The target was the phage tail assembly protein from Enterobacteriaceae.

Target sequence: MSFPDNKIEITLDFPYTTLAGVEIEKIVMRSPTVRDRLLRKKDKRDDMEADIHMIANMCGLESEDLMNMEGCDYLRLERQFNVFLTPVIARKKAKS

Starting nanobody, numbered sequentially like the target: EVQLVESGGGLVQAGGSLRLSCVASGITVSTAALAWYRQPPGNERDWVATIDRFEILYADSVKGRFTVSRDNAKNTLYLQMNSLEPEDTATYYCWDLRRDIWGQGTLVTVSS

Co-folded model of the target and the binder:
Amino acid sequence: MSFPDNKIEITLDFPYTTLAGVEIEKIVMRSPTVRDRLLRKKDKRDDMEADIHMIANMCGLESEDLMNMEGCDYLRLERQFNVFLTPVIARKKAKS
Amino acid sequence: EVQLVESGGGLVQAGGSLRLSCVASGITVSTAALAWYRQPPGNERDWVATIDRFEILYADSVKGRFTVSRDNAKNTLYLQMNSLEPEDTATYYCWDLRRDIWGQGTLVTVSS
């Protein structure tokens, strides 16, 4: 029996180069932990900035690393974040 | 500060309808990821539906009977409940997924 998958690999539609010069083609995004949820709740930034910061950390990146990402690819990360917070049965329906 | 306030609960006969409201402040309903949960008496909270800017998902037990919608001008999330059954009796909660913020809940009682 395998454990449930708590991370996912997303191949970007539009690979890009970060401001630090790192090329990114694929993102490995982990599900949020209790610590992630707590930090988001305490984050006083604008909602968009706070969401980007949390999503970046779940991807092992900094907010600045997402600045050159195409918006459509960012929205795929945002959708995946929401999926991680839904019941497992609902996740299967979202994928279809 | 972010606040969610549910209303519209009450007593209704089986087969009837109710519309619940969740008025939001401090967030924008049109872009938020929001959910309806319910807690039947003596039981844990059960997922009812989730809405975000990508899709709306429903639990199998309510599919076809419940409809989620938004009114962006009023910054309000709705749950239209039709063909109500006694099993739908519960306190209904609005939840912001990303911010982990719950409303106070609104009680729905469906009598047979």

All structures and binding effects described here were computed, not measured.

## Variant 1: Glu55→Phe + Arg98→Lys

In the binder's CDR2, Glu55 formed a salt bridge with target Arg79 and touched Ala94. In CDR3, Arg98 paired with target Asp51 and Glu78, hydrogen-bonded to Arg37 and Asn82, and lay against Phe81.

Together, the swaps were predicted to weaken binding greatly, so the starting design remained the incumbent. No reliable complex emerged. Disturbing two charged anchors at once may have been too costly, but neither swap could be judged alone.

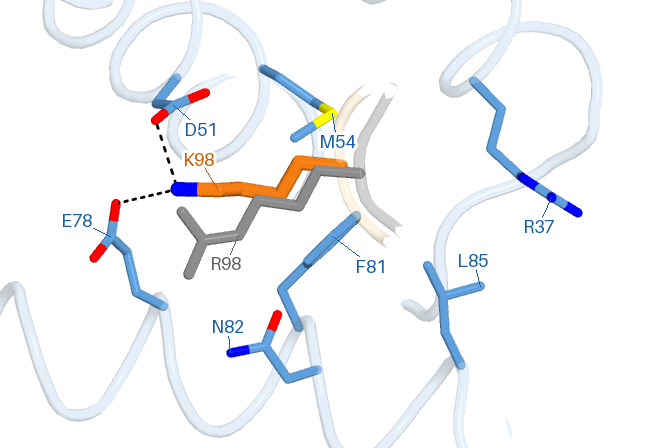
Arg98→Lys, with the old side chain in gray, the new one in orange and target residues, including Asp51, Glu78 and Phe81, in blue. Throughout, dashed lines are the polar contacts of just the one model drawn; only those that persist from model to model count as bonds in the text.

## Variant 2: Ile27→Val + Asp52→Glu

Ile27 in CDR1 only grazed target Asp47, while Asp52 in CDR2 hydrogen-bonded to target Asn82.

Predicted binding was sharply reduced, and the nanobody could not be placed with confidence. Glutamate keeps the charge but reaches farther, which may have suited the space beside Asn82 poorly.

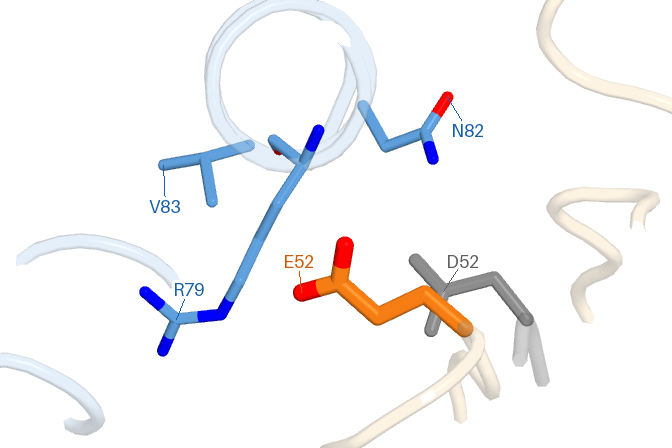
Asp52→Glu beside target Arg79, Asn82 and Val83.

## Variant 3: Phe54→Gly + Asp100→Ser

The ring of CDR2's Phe54 rested on Leu75, Glu78 and Arg79 of a target helix. Asp100 in CDR3 made a salt bridge with target Arg37.

This pair was predicted to diminish binding severely and gave no dependable structure. Losing the ring, the charge or both could have been responsible.

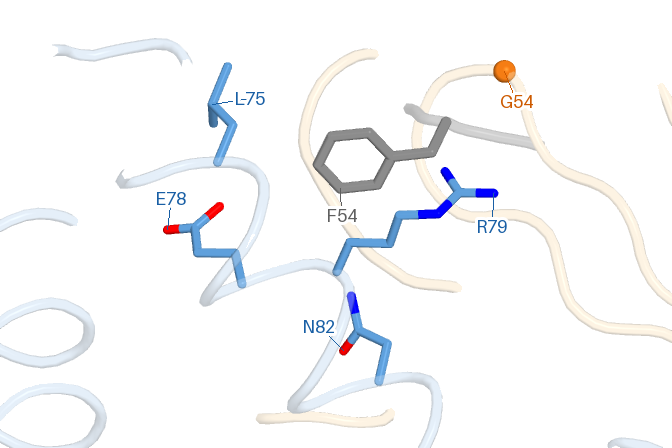
Phe54→Gly with target Leu75, Glu78 and Arg79.

## Variant 4: Arg53→Gly + Leu57→Val

Both swaps fell in CDR2, where Arg53 formed a salt bridge with target Glu78 and Leu57 touched target Ala94.

Predicted binding was far weaker, with no clear binding arrangement. Glycine cannot pair with a carboxylate and tends to loosen a loop, while the shorter valine may have fallen short of Ala94.

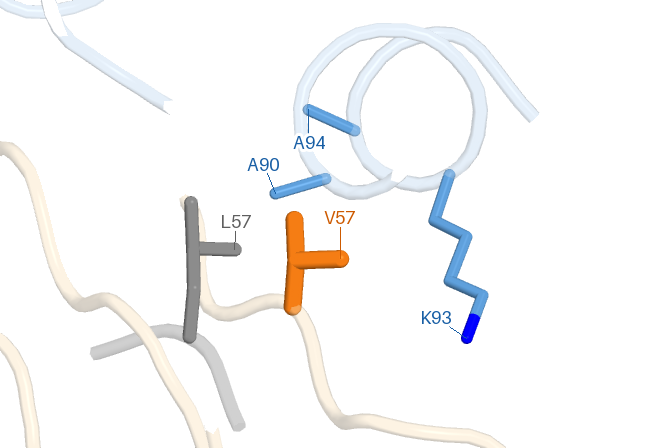
Leu57→Val near target Ala90, Lys93 and Ala94.

## Variant 5: Arg53→Lys + Glu55→Leu

The binder's Arg53 and Glu55 met opposite charges on neighboring target residues, Glu78 and Arg79 respectively.

Replacing both was predicted to weaken binding greatly, and the new contacts could not be established. Lysine may not have reproduced arginine's broad hydrogen-bonding tip, or leucine may have offered too little packing to repay a lost salt bridge.

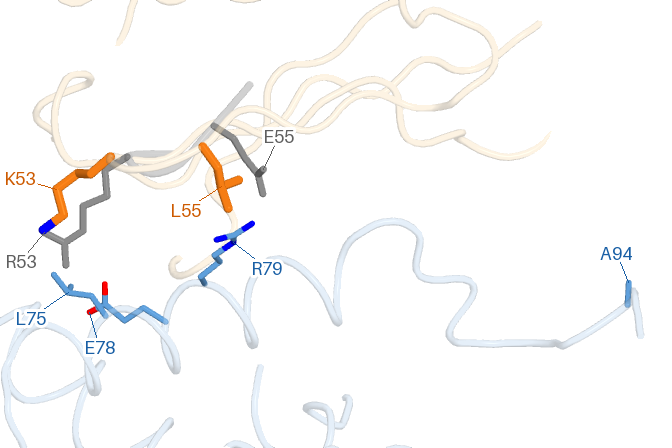
Arg53→Lys + Glu55→Leu with target Leu75, Glu78, Arg79 and Ala94.

## Variant 6: Leu97→Val + Arg99→Trp

In CDR3, Leu97 leaned on target Leu85 and made a backbone hydrogen bond to Arg37. Binder Arg99 paired with target Asp47, although it sat near the positive Arg40.

Predicted binding dropped steeply, leaving no trustworthy complex. Tryptophan put neutral bulk where a salt bridge had been, and valine shortened a hydrophobic side chain; either could have mattered.

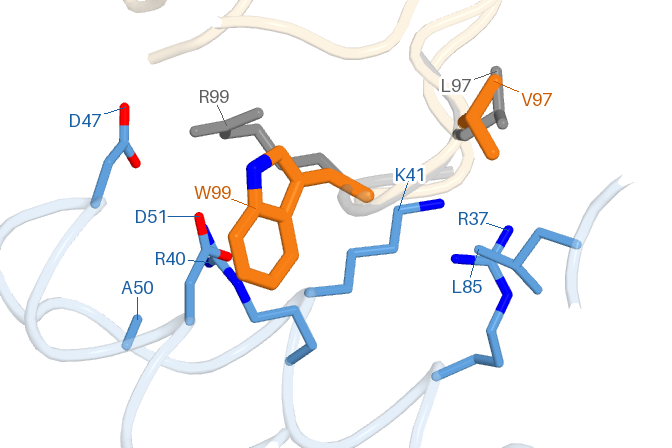
Leu97→Val + Arg99→Trp laid onto the incumbent's pose, near target Arg37, Arg40, Asp47 and Leu85.

## Variant 7: Ile27→Ser + Phe54→His

Binder Ile27 lay at the fringe near target Asp47, whereas Phe54 covered the target helix around Leu75.

The combination was predicted to diminish binding heavily, and its placement was uncertain. Histidine's smaller, more polar ring may have covered the helix poorly, though serine could also have unsettled CDR1.

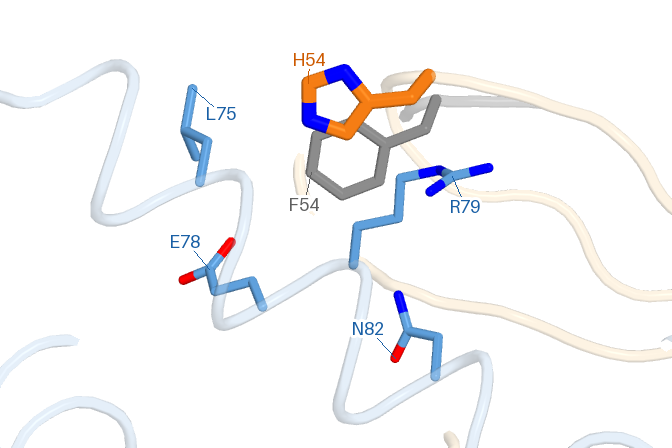
Phe54→His against target Leu75, Glu78 and Arg79.

## Variant 8: Thr50→Ser + Phe54→Tyr

Thr50 in CDR2 contacted Thr86 in a target loop, and binder Phe54 lay on target Leu75, Glu78 and Arg79.

Predicted binding was essentially unchanged, and the starting design stayed the incumbent. Tyr54 still lay against Leu75 and Arg79 and added hydrogen bonds to Glu78 and the Leu75 backbone, while Ser50 scarcely reached Thr86. Keeping a six-membered aromatic ring probably preserved the fit.

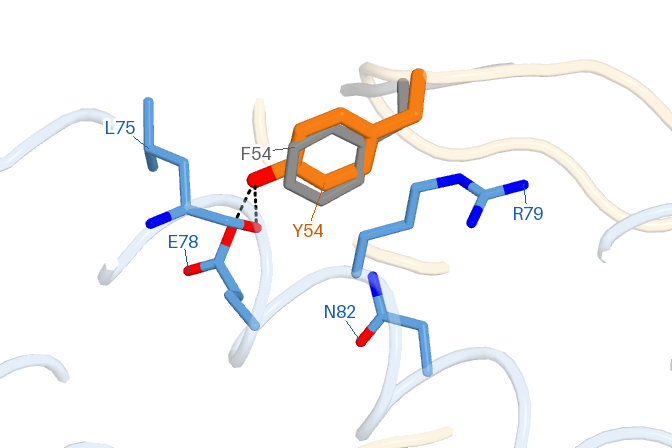
Phe54→Tyr with target Leu75, Glu78, Arg79 and Asn82.

## Variant 9: Asp52→Asn + Glu55→Phe

These swaps removed two negative charges from CDR2. Asp52 had hydrogen-bonded to target Asn82, and Glu55 had paired with target Arg79 and touched Ala94.

The pair was predicted to boost binding greatly, and this variant became the incumbent. Asn52 rested against Asn82, while Phe55 spread across target Arg79, Asn82, Val83, Thr86 and Ala94. Binder Arg98 also shifted its packing from target Phe81 to Arg40 and Asp51 and lost its backbone bond to Arg37.

Broad aromatic packing plausibly outweighed the lost salt bridge. Yet Phe55 had also been in variant 1, so its value probably depended on the accompanying swap.

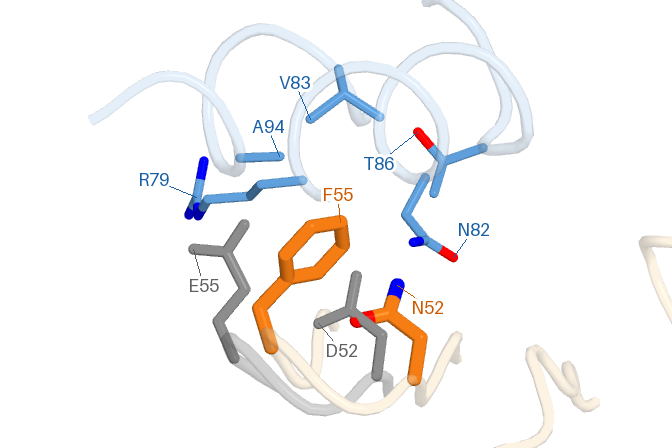
Asp52→Asn + Glu55→Phe among target Arg79, Asn82, Val83, Thr86 and Ala94.

## Variant 10: Phe54→Leu

In the new incumbent, Phe54 still sat on target Leu75, Glu78 and Arg79.

This single swap was predicted to weaken binding drastically, and no credible complex was found. Hydrophobicity alone was apparently insufficient: of the replacements for Phe54, only tyrosine kept the broad, flat ring, and only its variant held level.

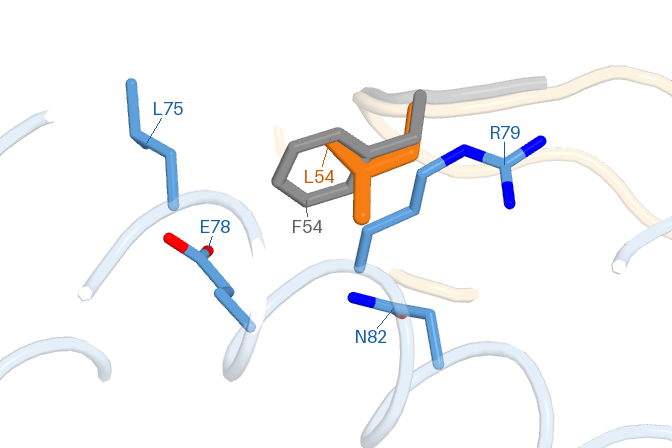
Phe54→Leu laid onto the incumbent's pose, beside target Leu75, Glu78 and Arg79.

## Variant 11: Leu57→Ile + Arg98→Lys

Binder Leu57 now touched target Lys93 and Ala94. Binder Arg98 formed a salt bridge with target Asp51 but pressed against the like-charged Arg40.

Predicted binding was improved, and both swaps were carried forward. Ile57 kept leucine's contacts and reached target Thr86, which binder Thr50 and Phe55 released. Lys98 retained the Asp51 bridge and lay against target Phe81, still near Arg40 but no longer pressed on it. Binder Trp95 gained packing against target Arg37, as did Arg99 against target Arg40 and Lys41.

The slimmer lysine may have eased crowding, or isoleucine may have supplied the gain. Lys98 and Phe55 had fared badly together in variant 1, suggesting that Asn52, Ile57 or both changed how they fitted.

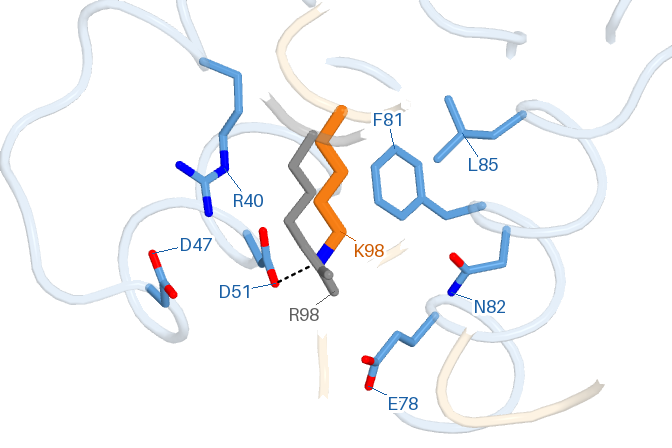
Arg98→Lys among target residues including Arg40, Asp51 and Phe81.

## Variant 12: Lys98→Asn + Arg99→Thr

CDR3's Lys98 and Arg99 paired with target Asp51 and Asp47 respectively, both close to target Arg40.

With these charges removed, predicted binding was greatly reduced and the complex was poorly defined. The salt bridges were probably worth more than any relief from repulsion by Arg40.

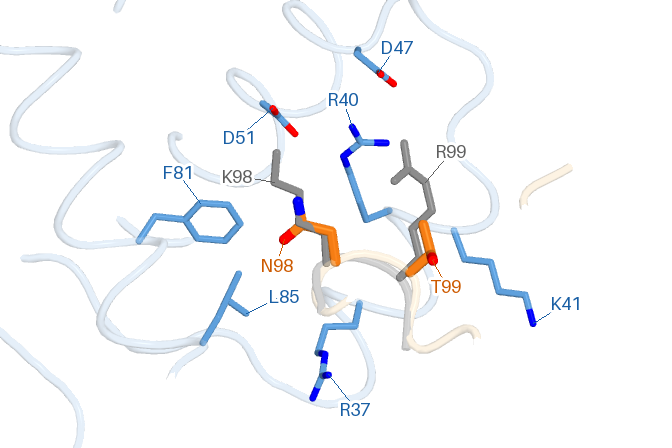
Lys98→Asn + Arg99→Thr laid onto the incumbent's pose, near target Arg40, Asp47 and Asp51.

## Variant 13: Thr28→Arg

Thr28 in CDR1 made only glancing contact with target Asp47.

The swap left predicted binding about the same and was not kept. Arg28 likewise just brushed Asp47, suggesting that this position was too peripheral for an opposite charge to help.

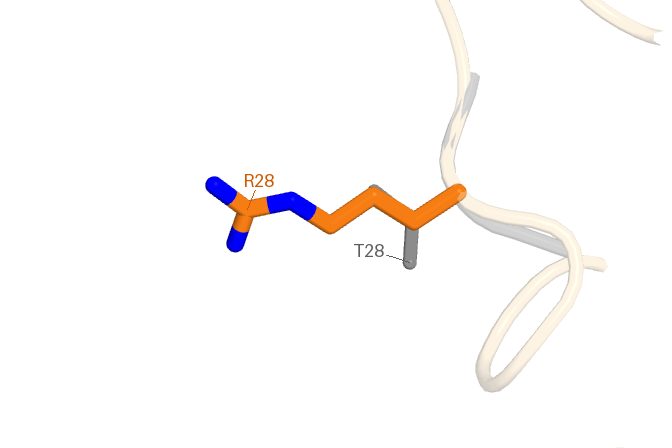
Thr28→Arg, with no target residue near enough to be drawn.

## Variant 14: Arg53→Trp + Tyr58→Gln

In CDR2, Arg53 lay against target Glu78 in a salt bridge, and Tyr58 made a backbone hydrogen bond to target Lys93.

These swaps were predicted to diminish binding severely, with no convincing placement on the target. A backbone bond need not depend on the side chain, so losing Arg53 seemed the likelier cause, although it was never changed alone.

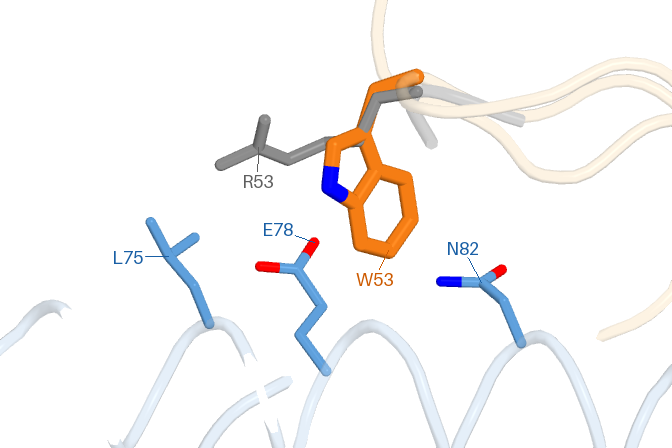
Arg53→Trp laid onto the incumbent's pose, with target Leu75, Glu78 and Asn82.

## Variant 15: Trp95→Gln

Trp95, at the start of CDR3, rested against target Arg37.

Glutamine was predicted to strengthen binding, making this variant the incumbent. Gln95 hardly touched Arg37, so the contacts did not explain the gain. A smaller, polar side chain may have let the loop settle more comfortably.

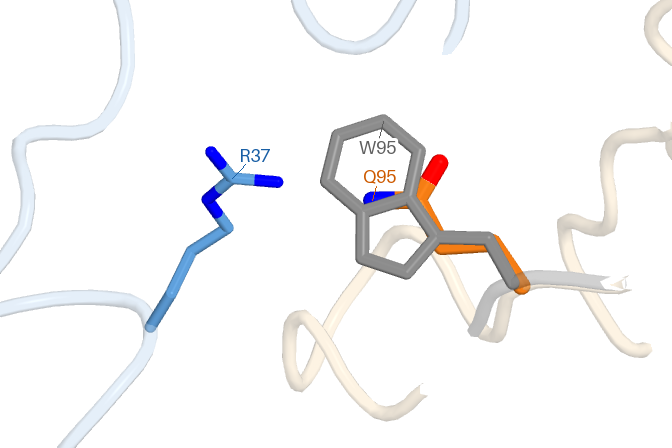
Trp95→Gln beside target Arg37.

## Variant 16: Tyr58→Asp

Binder Tyr58 engaged target Lys93 through a backbone hydrogen bond.

Predicted binding was effectively unchanged, and the incumbent stood. Asp58 kept that bond without adding a salt bridge, which suggested that the side chain here mattered little.

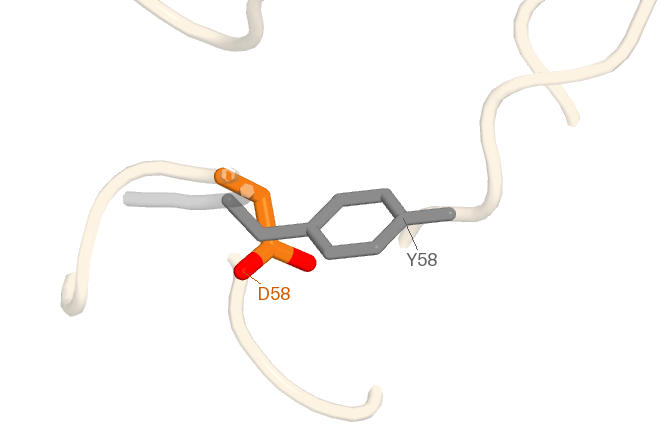
Tyr58→Asp, with no target residue close enough to be shown.

## What the predictions favored

The best design overall was variant 15, carrying Asp52→Asn + Glu55→Phe + Leu57→Ile + Trp95→Gln + Arg98→Lys. Its interface was modelled with confidence, and its predicted binding was far stronger than the starting design's.

Final sequence: EVQLVESGGGLVQAGGSLRLSCVASGITVSTAALAWYRQPPGNERDWVATINRFFIIYADSVKGRFTVSRDNAKNTLYLQMNSLEPEDTATYYCQDLKRDIWGQGTLVTVSS

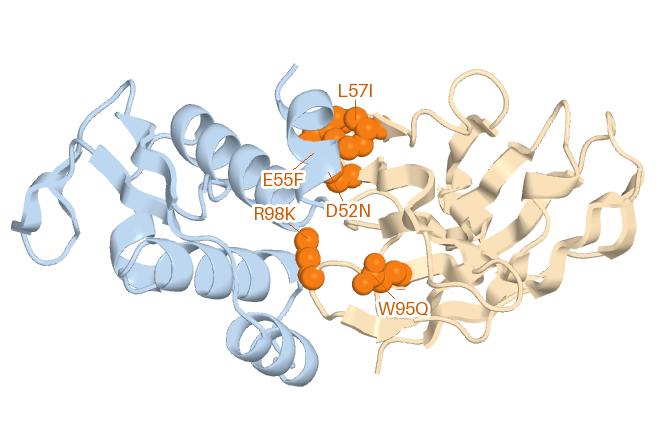
The whole final complex, with the target in pale blue, the binder in pale orange and side chains that differ from the start as orange spheres.

In CDR2, the predictions favored aromatic packing along the target helix from Leu75 to Val83. Binder position 54 suited phenylalanine or tyrosine, with Arg53 beside it pairing with target Glu78. The large gain came from Phe55 together with neutral Asn52, which in the final design covered target Asn82, Val83 and Ala94. Binder Ile57, introduced with Lys98, lay against target Lys93 and Ala94.

In CDR3, they favored positive side chains at 98 and 99 facing target Asp51 and Asp47, and glutamine over tryptophan at 95. Binder Leu97 and Asp100 held target Arg37, with Leu97 also touching Leu85. The framework contributed too, though it was never varied: Trp47 met target Pro87 and Ala90, and Asp60 paired with target Lys93.

The predictions disfavored leucine at binder position 54, along with paired swaps that put glycine or histidine there, replaced Arg53, lengthened residue 52 to glutamate or removed the charge at 99. Adding charges at 28 or 58 brought no predicted benefit. They also argued against discarding a swap after one poor pairing, since Phe55 and Lys98 fared badly together at first and both ended up in the best design.